Substitutions in a nanobody against a Variovorax DUF7281 protein

Target, a DUF7281 domain-containing protein from Variovorax: MPYEVLLVCENLEPLLQLHEFTWLNEHVKGRPCMAIYRGGPRLFGTDAAARLLAHDDRPTLAFFDFDPKGLSMAASLPRREAVCLPPWPALREAVLAQKRTHLYTNSYQHSSAHLDAVDDASITLAWGRLRSLATGLNQEGFPR

Starting nanobody, numbered sequentially along the chain: EVQLVESGGGLVQAGGSLRLSCVASGIISRILTMAWYRQPPGNERDWVATIFKERTKYADSVKGRFTVSRDNAKNTLYLQMNSLEPEDTATYYCWDYFNQIWGQGTLVTVSS

Here is the predicted structure of the unmutated complex.
Amino acid sequence: MPYEVLLVCENLEPLLQLHEFTWLNEHVKGRPCMAIYRGGPRLFGTDAAARLLAHDDRPTLAFFDFDPKGLSMAASLPRREAVCLPPWPALREAVLAQKRTHLYTNSYQHSSAHLDAVDDASITLAWGRLRSLATGLNQEGFPR
Amino acid sequence: EVQLVESGGGLVQAGGSLRLSCVASGIISRILTMAWYRQPPGNERDWVATIFKERTKYADSVKGRFTVSRDNAKNTLYLQMNSLEPEDTATYYCWDYFNQIWGQGTLVTVSS
């Protein structure tokens, strides 16, 4: 089937459970959507996602962790139309409840200079929110 | 598998120039955001410059002296370093933000 938008997902479990994240519809907007796993540096499959991104011209949706690494990957995603995060009130509450501060601190040093320099309103908003909490949240912890 | 290999490092006198290269294997370098970082001896790894498509951003300490560019046909990221200072002595790494991988680094030593 043809598709109109490419959703790139950081982790396999959330990719297999995409239907549970009903708020994603705010970004997909009812369009035919192909969802792919980004792959990991140590896993086969990074070439497949990279190949598709290099040769496809459709807009992309970034569905990554809410942490400095995830936002930095989102900022680097070509043709990115949206940073797919839960609505802010729900996201904020989940971040504060789960207290996974290591997600923020582990990737802060090699992401913050990039994120500070990005000239992209959606990234800048998300980065400001992430910095205000100084803790992050992985996709598996996102509200549904 | 995506791999990054830096080259072009060496010893240079202050005021000199070097050009570093980072060759990306695979097919992805033309569309991805990439960066140069450097790690001075005994210090943390510091951001140097980021290239988006053809837009670039630089750390204040290197603005006007360093230029990042990309040759998509060769899958190669370049860092042209001019007016080198001893403080530029570091191991230089290229970084792929999407794949989250580093190269092995290339050492630049700037003598006074």

All structures and binding outcomes here come from computation rather than measurement.

Round 1. Problem: Binder T33, in CDR1, rests against target S76. Is the T33S variant predicted to bind less well than the starting design, our first reference? Solution: No, better, and it becomes the reference. Serine hydrogen-bonds to target S76 and H114, and contacts appear elsewhere with target A50, M73 and D119. Removing threonine's methyl group may let the hydroxyl find a better position.

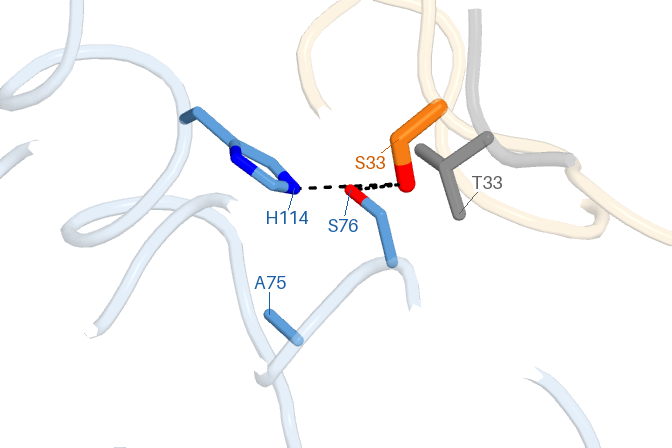
T33S beside target A75, S76 and H114, with the old side chain gray, the new one orange and target residues blue. The close-ups each come from a single predicted structure, whose polar contacts are dashed; only those that persist from model to model count as bonds in the text.

Round 2. Problem: Binder R55, in CDR2, forms a salt bridge with target D119, while binder N99, in CDR3, grazes target R38 and P41. Does R55K+N99Y loosen the modelled hold? Solution: No, the predicted hold becomes firmer, and both substitutions join the reference. Lysine keeps the bridge, tyrosine additionally brushes target A50 and L53, and the CDR1 backbone gains hydrogen bonds to target S76. Neither substitution can be credited alone.

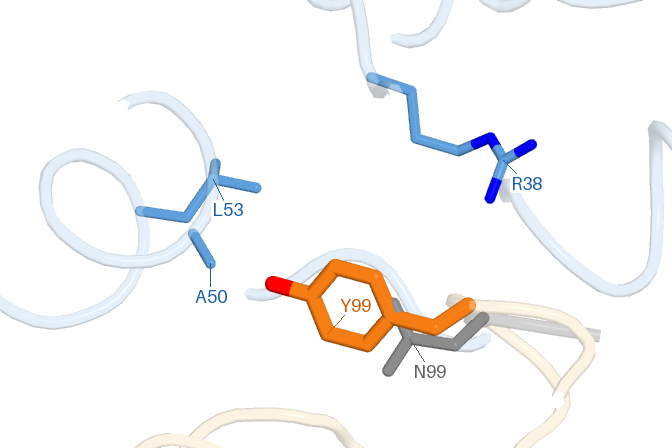
N99Y beside target R38, A50 and L53.

Round 3. Problem: Binder R30, in CDR1, hydrogen-bonds to the target backbone at A54 and D56 and pairs with target D57, though it lies near the target's positive R79. Is R30E an upgrade? Solution: No, a predicted downgrade, so the reference stands. Glutamate only skims target P78 and R79, and CDR1 backbone bonds to target S76 disappear. Losing arginine's partners probably outweighs any relief from repulsion.

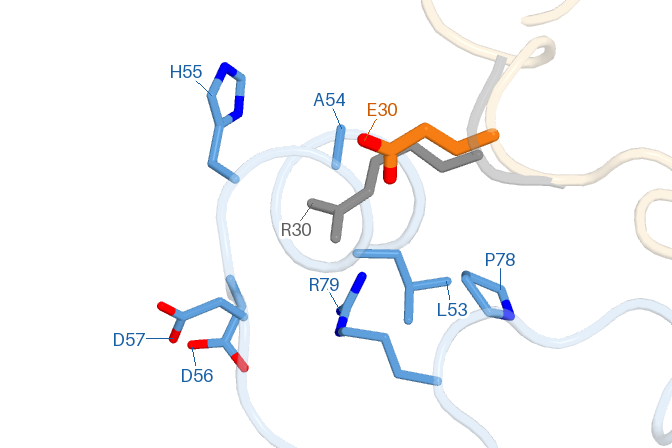
R30E with target A54, D56, D57, P78 and R79.

Round 4. Problem: In CDR1, binder I31 lies against target P78, and binder S33 hydrogen-bonds to target S76 and H114. Can I31L+S33M be regarded as beneficial? Solution: No, it is predicted to be highly detrimental, and we keep the reference. No reliable binding arrangement emerges, so there are no new contacts to interpret. Methionine may crowd the space serine occupies, but leucine could also contribute.

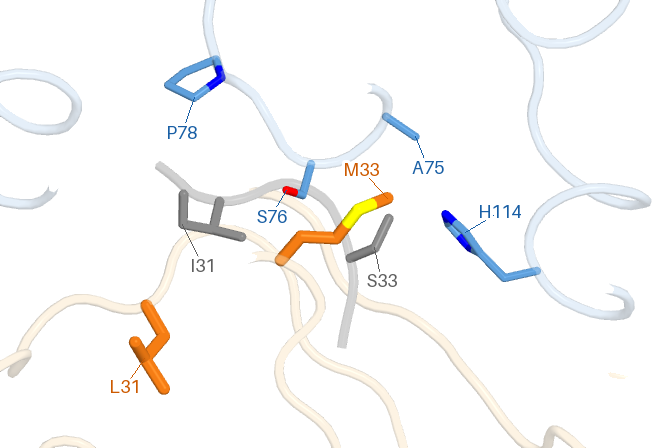
I31L+S33M with target A75, S76, P78 and H114.

Round 5. Problem: Binder L32, in CDR1, nestles against target S76 and L77, with backbone hydrogen bonds to that serine. Suppose L32K were present: would the nanobody be a poorer binder? Solution: Yes, a poorer one by prediction, so leucine stays. Lysine still touches target S76 but loses the bonds and sits near target R80. Repulsion and reduced nonpolar contact plausibly unsettle the loop.

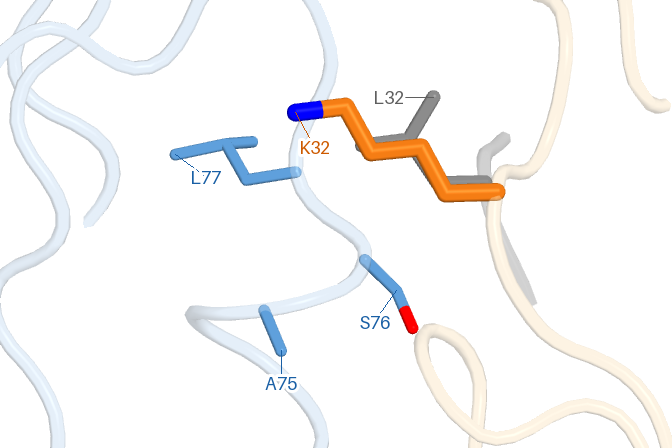
L32K beside target A75, S76 and L77.

Round 6. Problem: Binder K55 makes the CDR2 salt bridge to target D119. What consequence does K55Y have for binding? Solution: Predicted binding becomes weaker, and the reference is unchanged. Tyrosine leans on target D119 without a charge to pair with it, which probably explains part of the loss. Binder R30 also gives up its bridge to target D57.

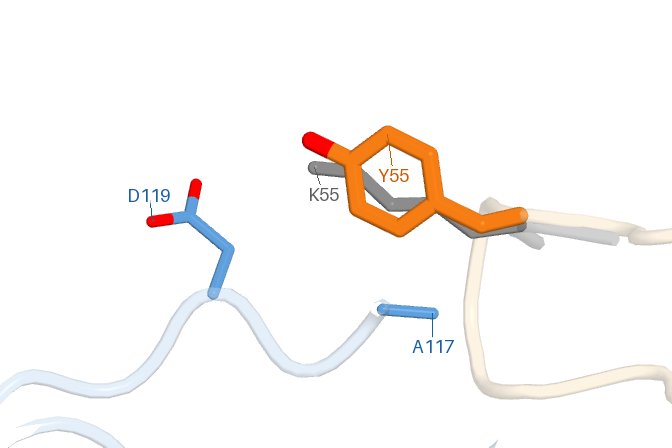
K55Y beside target A117 and D119.

Round 7. Problem: In CDR3, binder Y97 contacts target H114, while binder F98 sits among target R38, L53, F64, M73, S76 and L77. Does the Y97F+F98V variant bind less well than the reference? Solution: Yes, it is expected to bind far less well and is set aside. It cannot be placed on the target with confidence. Valine may underfill the largely nonpolar pocket, although the effect of losing the neighbouring hydroxyl cannot be separated out.

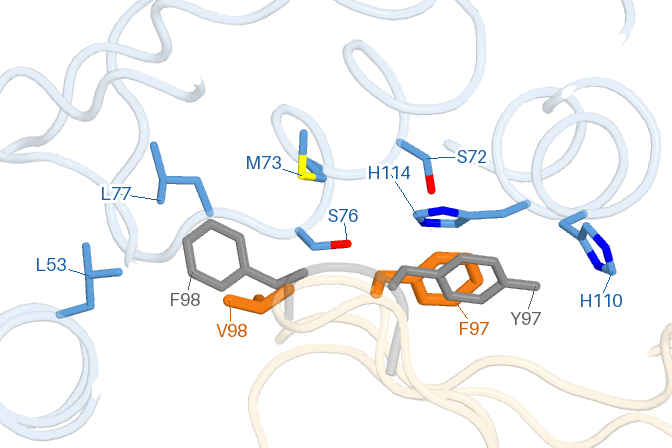
Y97F+F98V with target L53, M73, S76, L77 and H114.

Round 8. Problem: Consider again binder K55 and its charge pairing with target D119. Does K55L reduce the nanobody's hold? Solution: Yes, the computed hold is greatly reduced, so lysine remains. Leucine hardly reaches target D119, and binder L32 loses its backbone bonds to target S76. A need for positive charge fits both uncharged replacements, though the contacts do not clearly explain why leucine costs more than tyrosine.

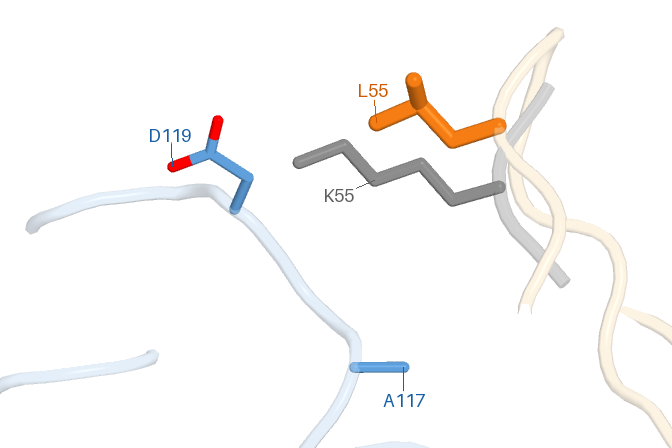
K55L beside target A117 and D119.

Round 9. Problem: Binder F52, in CDR2, touches target V118, while binder F98 occupies its pocket and bonds through its backbone to target R38. Is F52Y+F98Y an upgrade? Solution: Yes, a predicted upgrade, and it becomes the reference. Binder Y52 still touches target V118. Binder Y98 keeps the backbone bond, with its packing narrowed to target R38, L53 and L77. Neither hydroxyl shows a new bond to the target, so the contacts leave this joint gain unexplained.

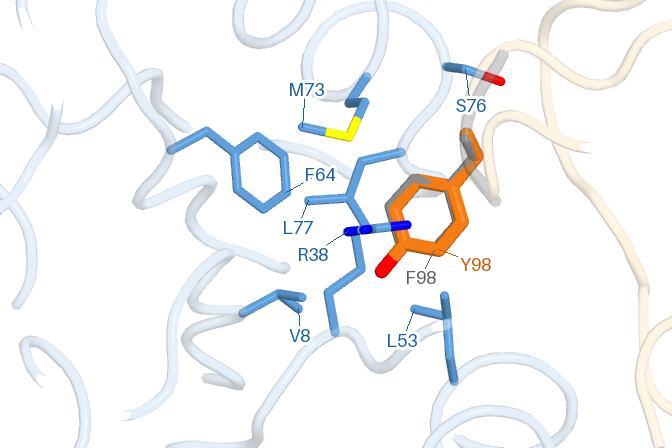
F98Y among target V8, R38, L53, F64, M73, S76 and L77.

Round 10. Problem: Binder Y98 presses against target R38, L53 and L77, while binder Y99 lightly brushes target R38, P41, A50 and L53. Is Y98F+Y99S beneficial for engaging the target? Solution: No, it is modelled as detrimental, and both tyrosines stay. Phenylalanine keeps the same partners and serine adds a backbone bond to target R38, but CDR1 loses interactions with target A50, D57 and S76. Either tyrosine might support that loop's placement indirectly.

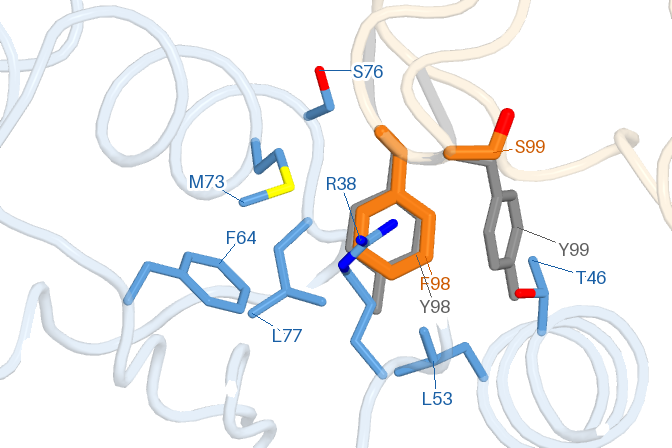
Y98F+Y99S with target R38, T46, L53 and L77.

Round 11. Problem: Binder Y99 makes only glancing contacts, including one with target R38. Suppose Y99R were present: would we have a poorer binder? Solution: Yes, a far poorer one is predicted, and the reference stands. Arginine skims target R38, T46 and A50, while CDR1 loses its bridge to target D57 and backbone bonds to target S76. Repulsion from target R38 may shift the nanobody.

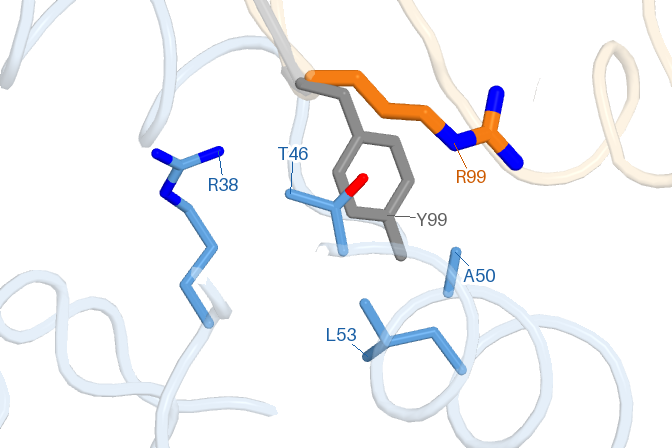
Y99R beside target R38, T46, A50 and L53.

Round 12. Problem: Binder W95, in CDR3, rests on target H110. What does W95H do to binding? Solution: Predicted binding is about unchanged, and the reference keeps tryptophan. Histidine makes no lasting target contact, while binder R45 gains a backbone bond to target Q109 and binder Y97 reaches target S72. These gains may compensate, or the tryptophan contact may matter little.

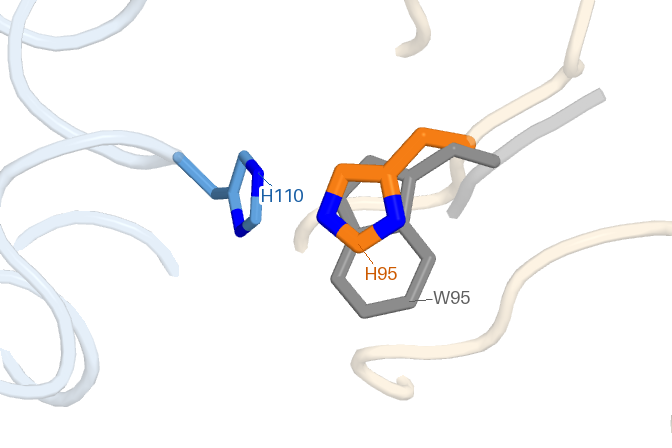
W95H beside target H110.

Round 13. Problem: Binder Y97 lies against target H114. Does the Y97Q variant bind less well than the reference? Solution: Yes, far less well by prediction, so tyrosine is retained. Glutamine still touches target H114 and adds a hydrogen bond to target S72, yet CDR1 loses bonds to target D57 and S76. The aromatic ring may brace the interface in a way that a flexible polar side chain cannot.

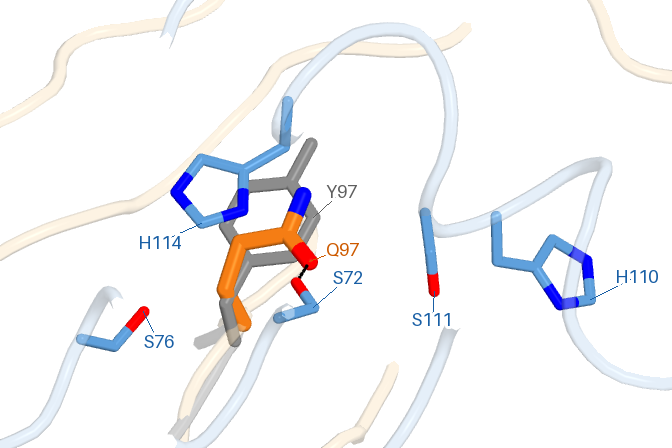
Y97Q with target S72, S76, H110, S111 and H114.

Round 14. Problem: Binder R30 pairs with target D57 and touches target P78, while binder L32 lies along target S76, L77 and P78. Does R30D+L32E weaken the hold? Solution: Yes, the expected hold is reduced, and neither substitution is kept. Aspartate finds no stable partner, and glutamate merely grazes target S76. Despite the target's nearby arginines, these acids apparently cannot replace the salt bridge and nonpolar contact. Their separate costs are unknown.

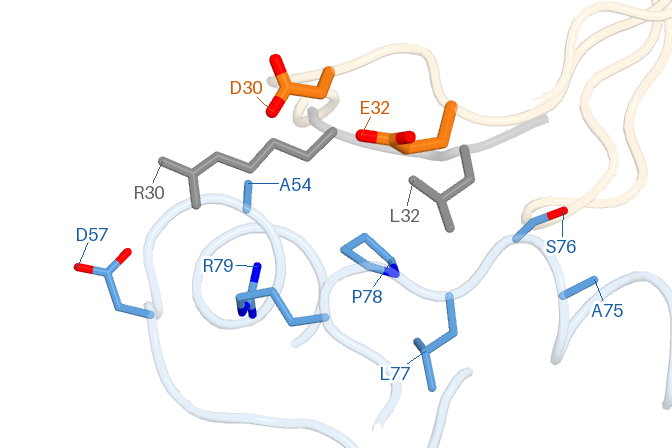
R30D+L32E with target D57, S76, L77, P78 and R79.

Round 15. Problem: Binder Y98 sets its ring against target R38, L53 and L77. Is Y98E an upgrade? Solution: No, a large predicted downgrade, leaving the reference in place. Glutamate keeps the backbone bond to target R38 and touches target S76, but the ring's packing is gone. A charged group probably suits this largely nonpolar pocket poorly, even beside an arginine.

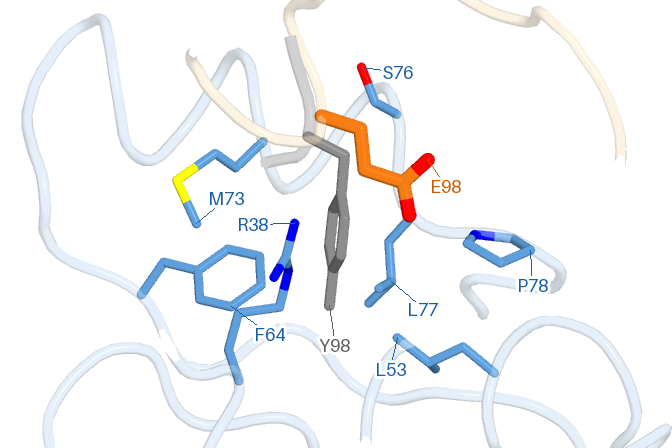
Y98E among target R38, L53, F64, M73, S76 and L77.

The best design overall carries T33S+F52Y+R55K+F98Y+N99Y and is predicted to bind far better than the start, with a confidently modelled interface: EVQLVESGGGLVQAGGSLRLSCVASGIISRILSMAWYRQPPGNERDWVATIYKEKTKYADSVKGRFTVSRDNAKNTLYLQMNSLEPEDTATYYCWDYYYQIWGQGTLVTVSS

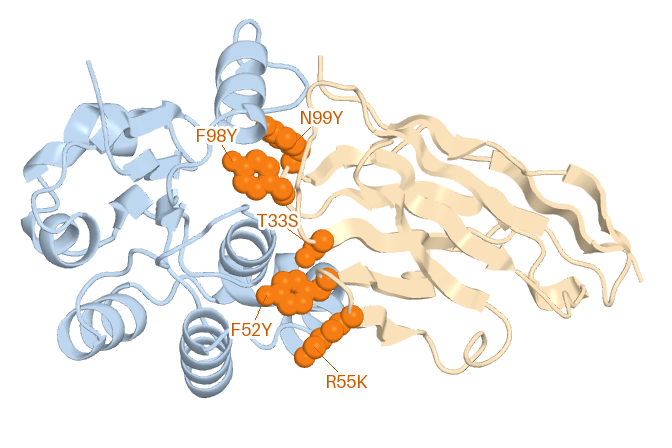
The final complex, with the target pale blue, the binder pale orange and side chains that differ from the start as orange spheres.

What does this target want from a binder? In CDR3, the predictions favor aromatic rings at binder position 97, against target H114, and at 98, in the pocket lined by target L53 and L77. In CDR1, they favor leucine at 32 and a small serine at 33, with backbone hydrogen bonds to target S76 that many of the poorer variants lose. They also favor positive side chains at binder positions 30 and 55, facing target D57 and D119. Tyrosines at binder positions 52, 98 and 99 belong to the favored combination, though each arrives in a paired substitution, and position 95 tolerates histidine.

On the binder, the predictions argue against acids at 30 or 98, lysine and perhaps glutamate at 32, uncharged replacements at 55, glutamine at 97 and arginine at 99. A bulky residue at 33 or a small one at 98 also looks risky, although that evidence comes only from paired substitutions.